Scientist: The target is PhoU, a bacterial phosphate transport accessory protein: MAAHLQREIEYLKKRILSLGDVVESAVHDAAVSIEQRNTSLASRVIQDDTEIDQQEVEVEEECLKILALHQPVAHDLRFIIAVLKINNDLERIGDLAVNIAERAVFLETQPKPDISFDFTAMAQTAQQMLKKSLDSLVNQNAHLARQVCAADDTIDDMNRQMYIKVQEAIAAHPQQMGAIIHLLSVSRHLERIADHTTNIAEDVIYMIEGQIVRHKTEKYK

The starting design is a 66-residue minibinder: MEEEINRASRQFYRVFAALNRNDGDGSDSEELREILNPILFRLIALILRSRREHRRRRRRRRRRRQ

Here is the predicted structure of the unmutated complex.
């Protein structure tokens, strides 16, 4: 009985990491499709969304099955609930990747605007945050999760730089405002992806450390 | 929705930690489950509702591309 639960938990760990890899690839390819103006790659990201949706359903069903059949307790219960909630964050990240790819399809219909921003670097940062956040979950490593939370400042700085570039580009080329605003939207989607990875990392910290850190913080308001 | 889920999740972990402070994983959970169940079920319901809403949006988007 206990051996069956641990086998199911190990299977669930493998499933959530596999889903994370697919979502990470979607984010990467979406950003590349923007930078290279590659609508074929963008279309692949959009089409593969059905695979992400299916894997999310499978993870959700496995979580619910474990809860119903095994009635896990203590840290096993906390782990299953964390996975169920994190699965929701992964769905949102995948949806944001699709939104970015849809911008790539639209932007191809427009002349290339006179603005330069390294979307691939921003996406790589978000991908590293996602990978670390899921590794922190599986290995129950709060230190790694805190690194993800600290990395959010890097994304915030990149987003601030994008706002400055947008203002300069619109002032110089007001006729390109529509296309430039779509590129700003891409940057904001990448920031939202990073926000979800930070949310995943915070969930891992809460699962491992619980209320001890939060109770002390609330005490010393 | 996401903020509501985050609040419910934090409540779950907070109550869980308070009830289970000195136990590793060896305590009988029946009494703990009775206290936790309303919080747990609310959290699960919120997560599943959010997922149903997002899946509905994704299906509509796929139809528009056809």
């Amino acid at each position: 009985m206990a051996a069956h639960l641990q086998r199911e938990i190990e299977y669930l760990k493998k499933r959530i990491l596999s889903l994370g890899d697919v979502v990470e690839s979607a984010v990467h390819d979406a950003a590349v499709s923007i930078e290279q103006r590659n609508t074929s790659l963008a279309s692949r990201v959009i089409q593969d969304d059905t695979e992400i949706d299916q894997q999310e359903v499978e993870v959700e069903e496995e979580c619910l099955k474990i809860l119903a059949l095994h009635q896990p307790v203590a840290h096993d219960l906390r782990f299953i609930i964390a996975v169920l909630k994190i699965n929701n964050d992964l769905e949102r990240i995948g949806d944001l990747a699709v939104n970015i790819a849809e911008r790539a399809v639209f932007l191809e219909t427009q002349p290339k605007p006179d603005i330069s921003f390294d979307f691939t670097a921003m996406a790589q940062t978000a991908q590293q945050m996602l990978k670390k956040s899921l590794d922190s979950l599986v290995n129950q490593n709060a230190h790694l999760a805190r690194q993800v939370c600290a990395a959010d400042d890097t994304i915030d700085d990149m987003n601030r730089q994008m706002y400055i570039k947008v203002q300069e580009a619109i002032a110089a080329h007001p006729q390109q405002m529509g296309a430039i605003i779509h590129l700003l939207s891409v940057s904001r989607h990448l920031e939202r992806i990073a926000d979800h990875t930070t949310n995943i990392a915070e969930d891992v910290i809460y699962m491992i450390e619980g209320q001890i850190v939060r109770h002390k913080t609330e005490k010393y308001k | 929705m996401e903020e509501e889920i985050n609040r419910a999740s934090r409540q779950f972990y907070r109550v869980f930690a308070a009830l289970n402070r000195n136990d590793g994983d060896g305590s009988d959970s029946e009494e703990l489950r009775e206290i936790l169940n309303p919080i747990l079920f609310r959290l699960i319901a919120l997560i599943l509702r959010s997922r149903r809403e997002h899946r509905r949006r994704r299906r509509r988007r796929r139809r528009r591309r056809q």

Where do they meet?

Colleague: The binder lays two helices across a mostly helical surface. Its first helix faces the target's Arg78, Lys85 and Tyr206, and its second runs past Ile81 and Leu84 toward acidic residues such as Glu60 and Glu102. All the structures and binding changes here come from a computational model, not from measurement.

Scientist: What's the predicted binding outcome of F16N/L43F?

Colleague: An improvement, so both substitutions are kept. Asn16, on the binder's first helix, gives up phenylalanine's packing against the target's Ala74 and Leu77 but hydrogen-bonds to Arg78. On the second helix, Leu43 only grazes the target's Ile81, whereas the larger Phe43 rests against Ile81, Leu84 and Lys85. Either change could be responsible.

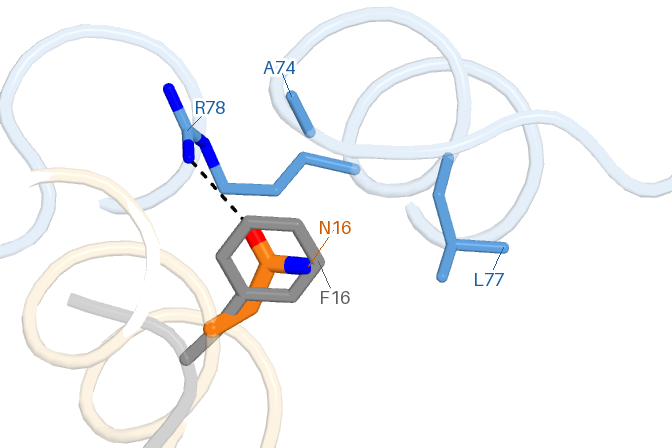
F16N beside the target's Ala74, Leu77 and Arg78, with the old side chain gray, the new one orange and target residues blue. Each close-up shows one of several predicted models, with close polar atoms joined by dashes; the text counts only contacts that most of the models share.

Scientist: Does R51W help or hurt in the model?

Colleague: It hurts badly, and no reliable bound arrangement emerges. Arg51, on the binder's second helix, forms salt bridges with the target's Glu60 and Glu61. A bulky, neutral tryptophan cannot replace those, which probably contributes.

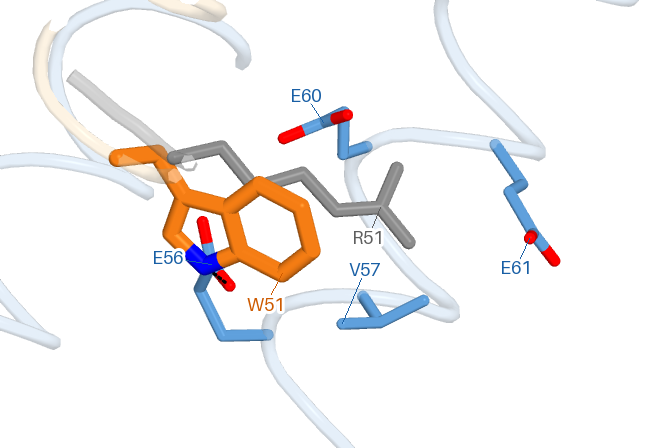
R51W near the target's Val57, Glu60 and Glu61.

Scientist: How's predicted binding affected by N20K?

Colleague: Very negatively, leaving the binder's placement uncertain. Its Asn20 sits against the target's Ala74, and a lysine there may be repelled by the target's nearby Arg78.

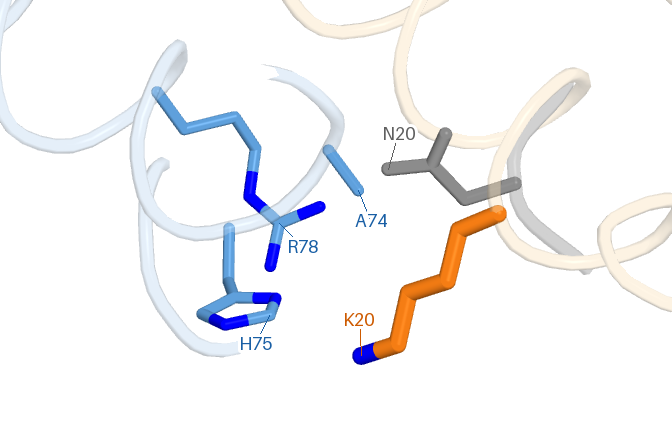
N20K with the target's Ala74, His75 and Arg78.

Scientist: What is R14V expected to do to binding?

Colleague: Strengthen it, and the variant becomes the best design so far. Arg14, on the binder's first helix, only brushes the target's loop at Gly210 and Ile212. Valine settles against the target's Tyr206, suggesting that a compact nonpolar group suits that ring.

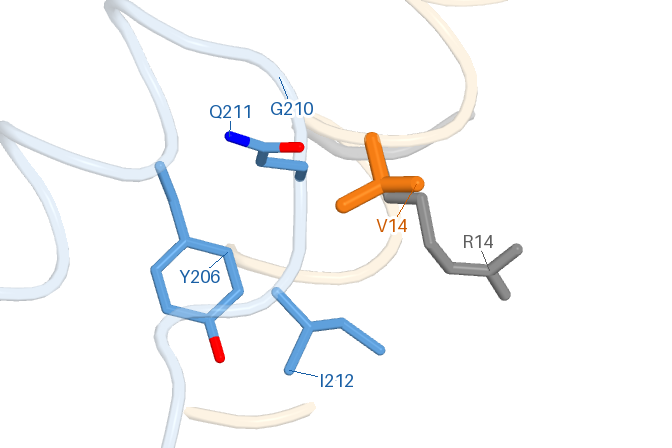
R14V with the target's Tyr206, Gly210 and Ile212.

Scientist: Does Y13D/V14S show enhanced predicted affinity over the best design so far?

Colleague: No, greatly diminished, with no dependable complex. The binder's Tyr13 packs widely across the target's Arg78, Ile81, Ala82, Asp203, Tyr206 and Met207. Aspartate removes that ring and would bring negative charge near Asp203, while serine removes valine's nonpolar surface. Both could be costly.

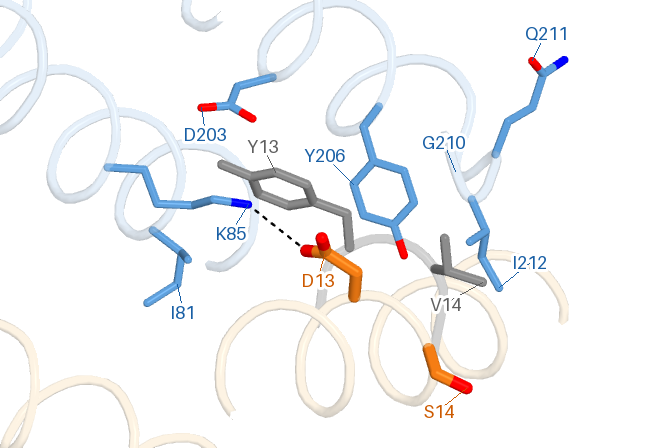
Y13D/V14S near the target's Ile81, Asp203 and Tyr206.

Scientist: Is F12L/I44L predicted to be harmful or helpful to the complex?

Colleague: Very harmful. The binder's Phe12 covers the target's Leu77, Arg78 and Ile81, but leucine reaches only Ile81. Leu44 actually packs better than isoleucine against the target's Leu64 and Leu67, so I suspect the lost ring, though neither substitution is isolated.

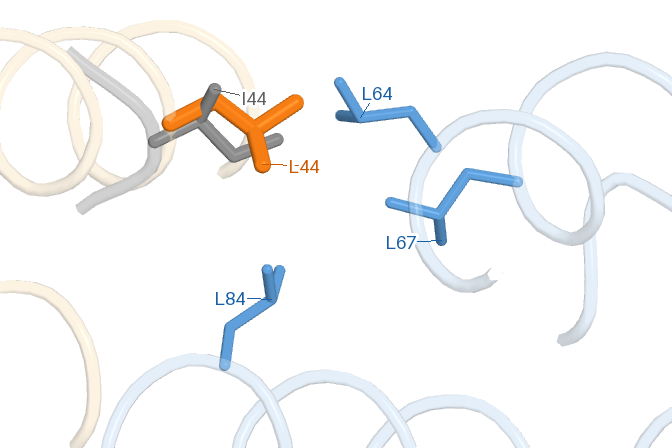
I44L with the target's Leu64, Leu67 and Leu84.

Scientist: What outcome is computed for N6Q?

Colleague: A large reduction in binding. Asn6, early in the binder's first helix, hydrogen-bonds to the target's Lys85, whereas the longer glutamine bonds to Asn199. The binder's Ser9 and Tyr13 also lose hydrogen bonds to the target's Asp203. Contact with Lys85 may matter here, but the drop is large for so modest a change.

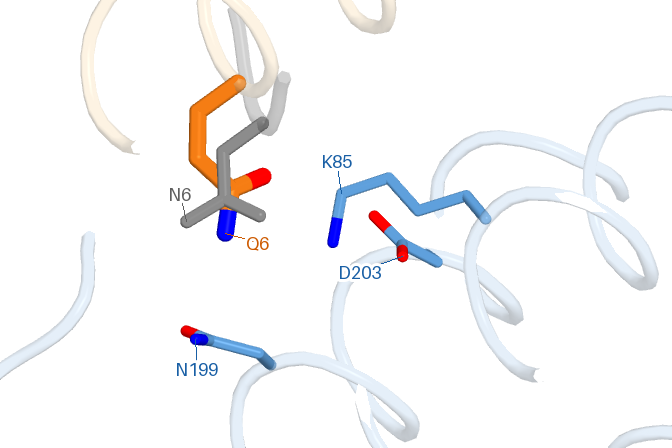
N6Q with the target's Lys85, Asn199 and Asp203.

Scientist: Does F12W/N20F help or hurt the predicted binding?

Colleague: It hurts severely, and the model cannot settle on a pose. Tryptophan may crowd the space that the binder's Phe12 fills by the target's Leu77 and Ile81. Phenylalanine at binder position 20 also adds bulk beside the target's Ala74, so the cause is ambiguous.

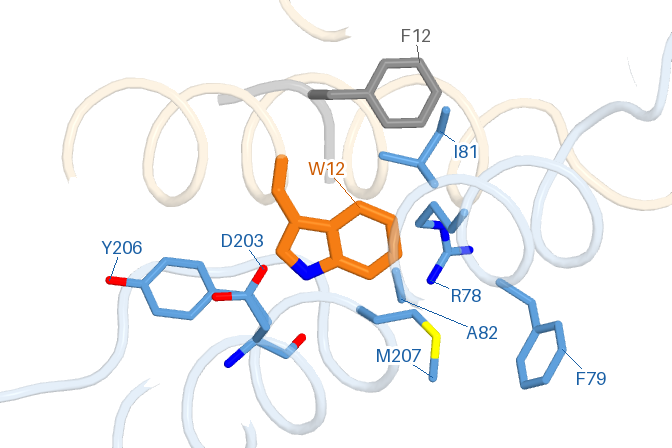
F12W laid onto the earlier design's pose, near the target's Arg78, Ile81 and Ala82.

Scientist: How does R61M affect binding in the model?

Colleague: Negatively. Arg61, late in the binder's second helix, makes salt bridges to the target's Asp95 and Glu102, hydrogen-bonds to Asn99 and leans on Val98. Methionine is long but uncharged and keeps no lasting contact, so the charged tip probably holds that side chain in place.

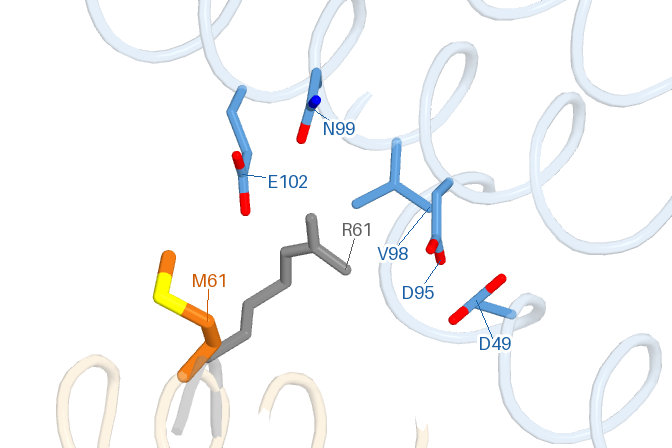
R61M with the target's Asp95, Val98, Asn99 and Glu102.

Scientist: What does R51F/R55N do to predicted binding?

Colleague: It weakens it sharply, with no trustworthy pose. Again an aromatic ring replaces the binder's Arg51 and cannot pair with the target's Glu60. The binder's Arg55 scarcely meets the target's Val57, making position 51 the likelier cause.

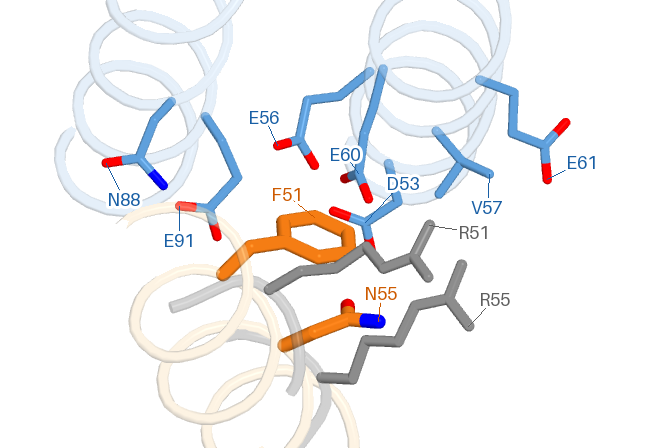
R51F/R55N near the target's Glu56, Val57 and Glu60.

Scientist: Is affinity expected to be enhanced with F12R/A17V/F43Y/L48Q?

Colleague: No, much diminished, and the docking becomes unreliable. On the binder, Arg12 would bring positive charge to the target's Leu77, Arg78 and Ile81, and Tyr43 a hydroxyl near Leu84. Val17 adds bulk by the target's Gly210, while Gln48 replaces a leucine that hardly reaches Glu60. The effects can't be separated.

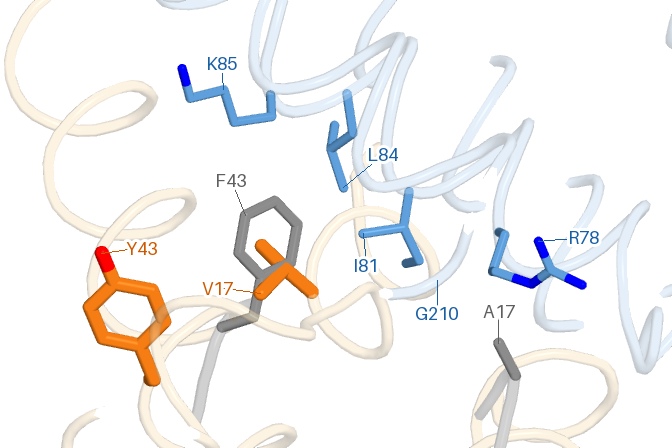
F43Y and A17V laid onto the earlier design's pose, near the target's Ile81, Leu84 and Gly210.

Scientist: Is V14Q harmful or helpful to the modelled complex?

Colleague: Harmful. The binder's Gln14 loses valine's packing on the target's Tyr206 and merely skims Gly210. It resembles the original arginine, supporting the idea that long polar side chains fit poorly here.

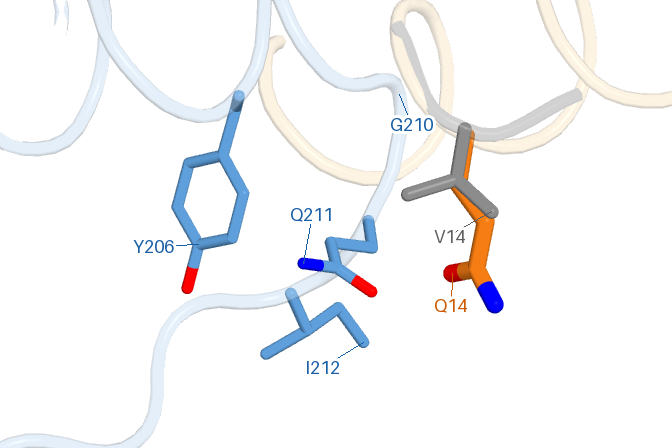
V14Q with the target's Tyr206, Gly210 and Gln211.

Scientist: What's the predicted outcome of N20Q/I47N?

Colleague: No meaningful shift in binding, so neither is kept. The binder's Gln20 stays against the target's Ala74 and adds a hydrogen bond to Arg78. On the second helix, Asn47 trades isoleucine's packing on the target's Leu84 and Asn88 for a hydrogen bond to Asn88. A gain may be masking a loss.

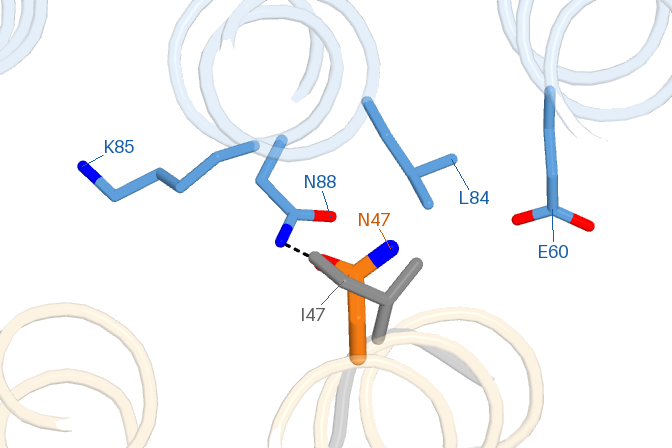
I47N with the target's Leu84, Lys85 and Asn88.

Scientist: Is L40E/S50Q computed to help or hurt?

Colleague: To hurt a great deal, with no convincing bound structure. Glutamate would put a charge where the binder's Leu40 meets the target's nonpolar Ile81. Glutamine may be too long to reproduce the hydrogen bond from the binder's Ser50 to the target's Asn88. Either could explain it.

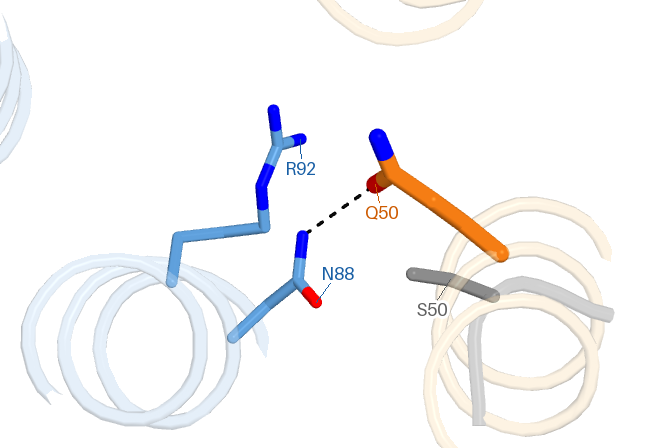
S50Q near the target's Asn88 and Arg92.

Scientist: How's predicted binding affected by N6D/Y13F/N20E/E30A?

Colleague: Positively, and all four are carried forward. The binder's Asp6 turns a hydrogen bond with the target's Lys85 into a salt bridge, despite nearby Asp89, and also bonds to Asn199. The binder's Glu20 gains a salt bridge to the target's Arg78. Phe13 preserves tyrosine's packing without its hydrogen bond to the target's Asp203, and binder position 30 makes no steady contact either way. The new charge pairs are a plausible but unisolated cause.

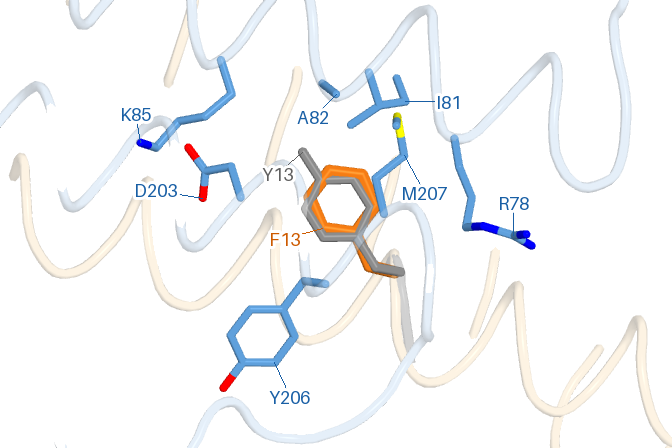
Y13F with the target's Arg78, Ile81, Asp203, Tyr206 and Met207.

Scientist: What does I47K do to modelled binding?

Colleague: It weakens it greatly, although the binder's Lys47 forms salt bridges with the target's Glu56 and Glu60. Isoleucine's packing on the target's Asn88 disappears, as does the hydrogen bond there from the binder's Ser50. The Asn47 variant also lacks both yet holds steady, so the contacts don't fully explain this. Partly burying a charge beside the target's Leu84 may be costly.

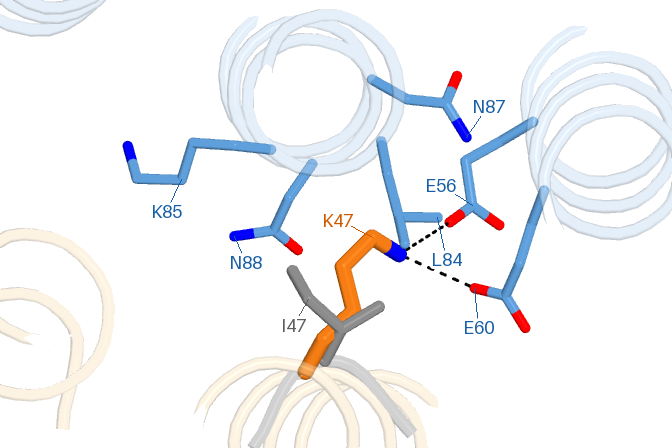
I47K with the target's Glu56, Glu60, Leu84 and Asn88.

Scientist: Does N16E/D28R show enhanced predicted affinity?

Colleague: Yes, enhanced, and it becomes the best design so far. The binder's Glu16 replaces asparagine's hydrogen bond to the target's Arg78 with a salt bridge and adds a hydrogen bond to the Ala74 backbone. Binder position 28 has no persistent contact before or after, so Glu16 is the likelier contributor, though reversing a charge could act indirectly.

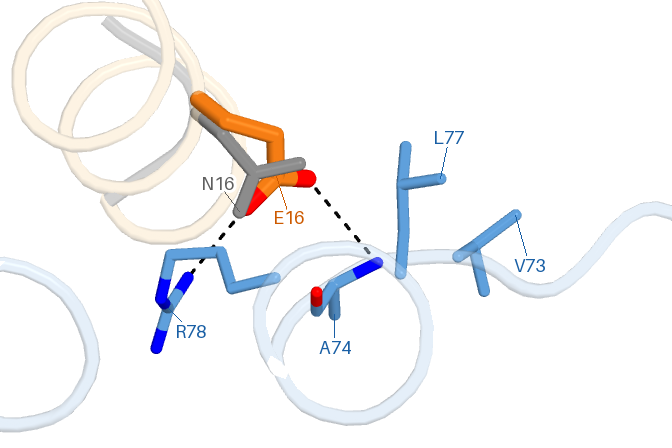
N16E with the target's Ala74, Leu77 and Arg78.

Scientist: Is I5A/R51K predicted to be harmful or helpful?

Colleague: Strongly harmful. Alanine loses most of the packing that the binder's Ile5 makes on the target's Lys85. The binder's Lys51 keeps the salt bridge to the target's Glu60, but shifts from Val57 toward Glu56 and Asn88. Either the lost packing matters or position 51 needs arginine's shape as well as its charge.

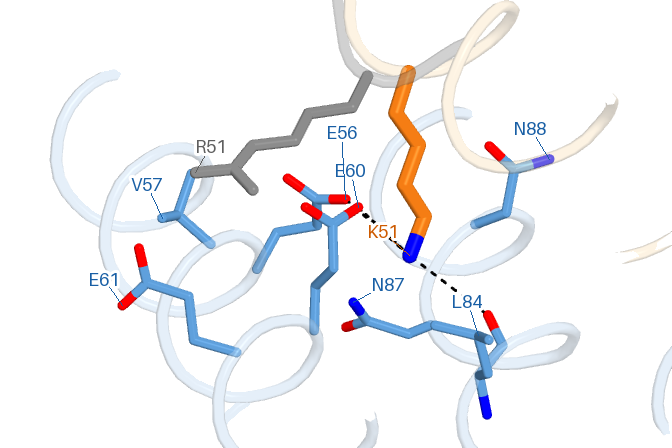
R51K with the target's Glu56, Val57, Glu60 and Asn88.

Scientist: Which design is best overall?

Colleague: The N16E/D28R variant, which has a confidently modelled interface and is predicted to bind far better than the start. Relative to that start, it carries N6D/Y13F/R14V/F16E/N20E/D28R/E30A/L43F: MEEEIDRASRQFFVVEAALERNDGDGSRSAELREILNPILFRFIALILRSRREHRRRRRRRRRRRQ

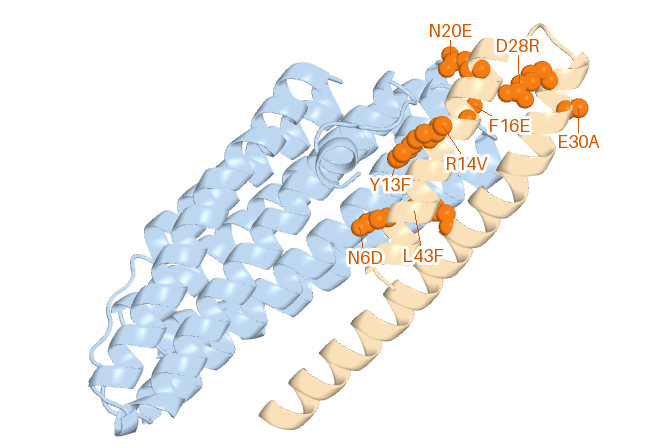
The whole final complex, with the target pale blue, the binder pale orange and side chains that differ from the start as orange spheres.

Scientist: So what does this target want from a binder?

Colleague: The predictions favor a nonpolar center edged with complementary charges. The binder's Phe12, Phe13, Leu40 and Phe43 gather around the target's Ile81, and compact Val14 meets Tyr206. On the first helix, acidic residues at 6, 16 and 20 pair with the target's Lys85 and Arg78. On the second, Arg51 meets the target's Glu60, and Arg61 its Asp95 and Glu102.

Taken alone, glutamine at binder position 6 or 14, lysine at 20 or 47, tryptophan at 51 and methionine at 61 are all predicted to weaken binding. The combined variants argue, less firmly, against resizing Phe12, shrinking Ile5, lengthening Ser50 or putting charges into the nonpolar center.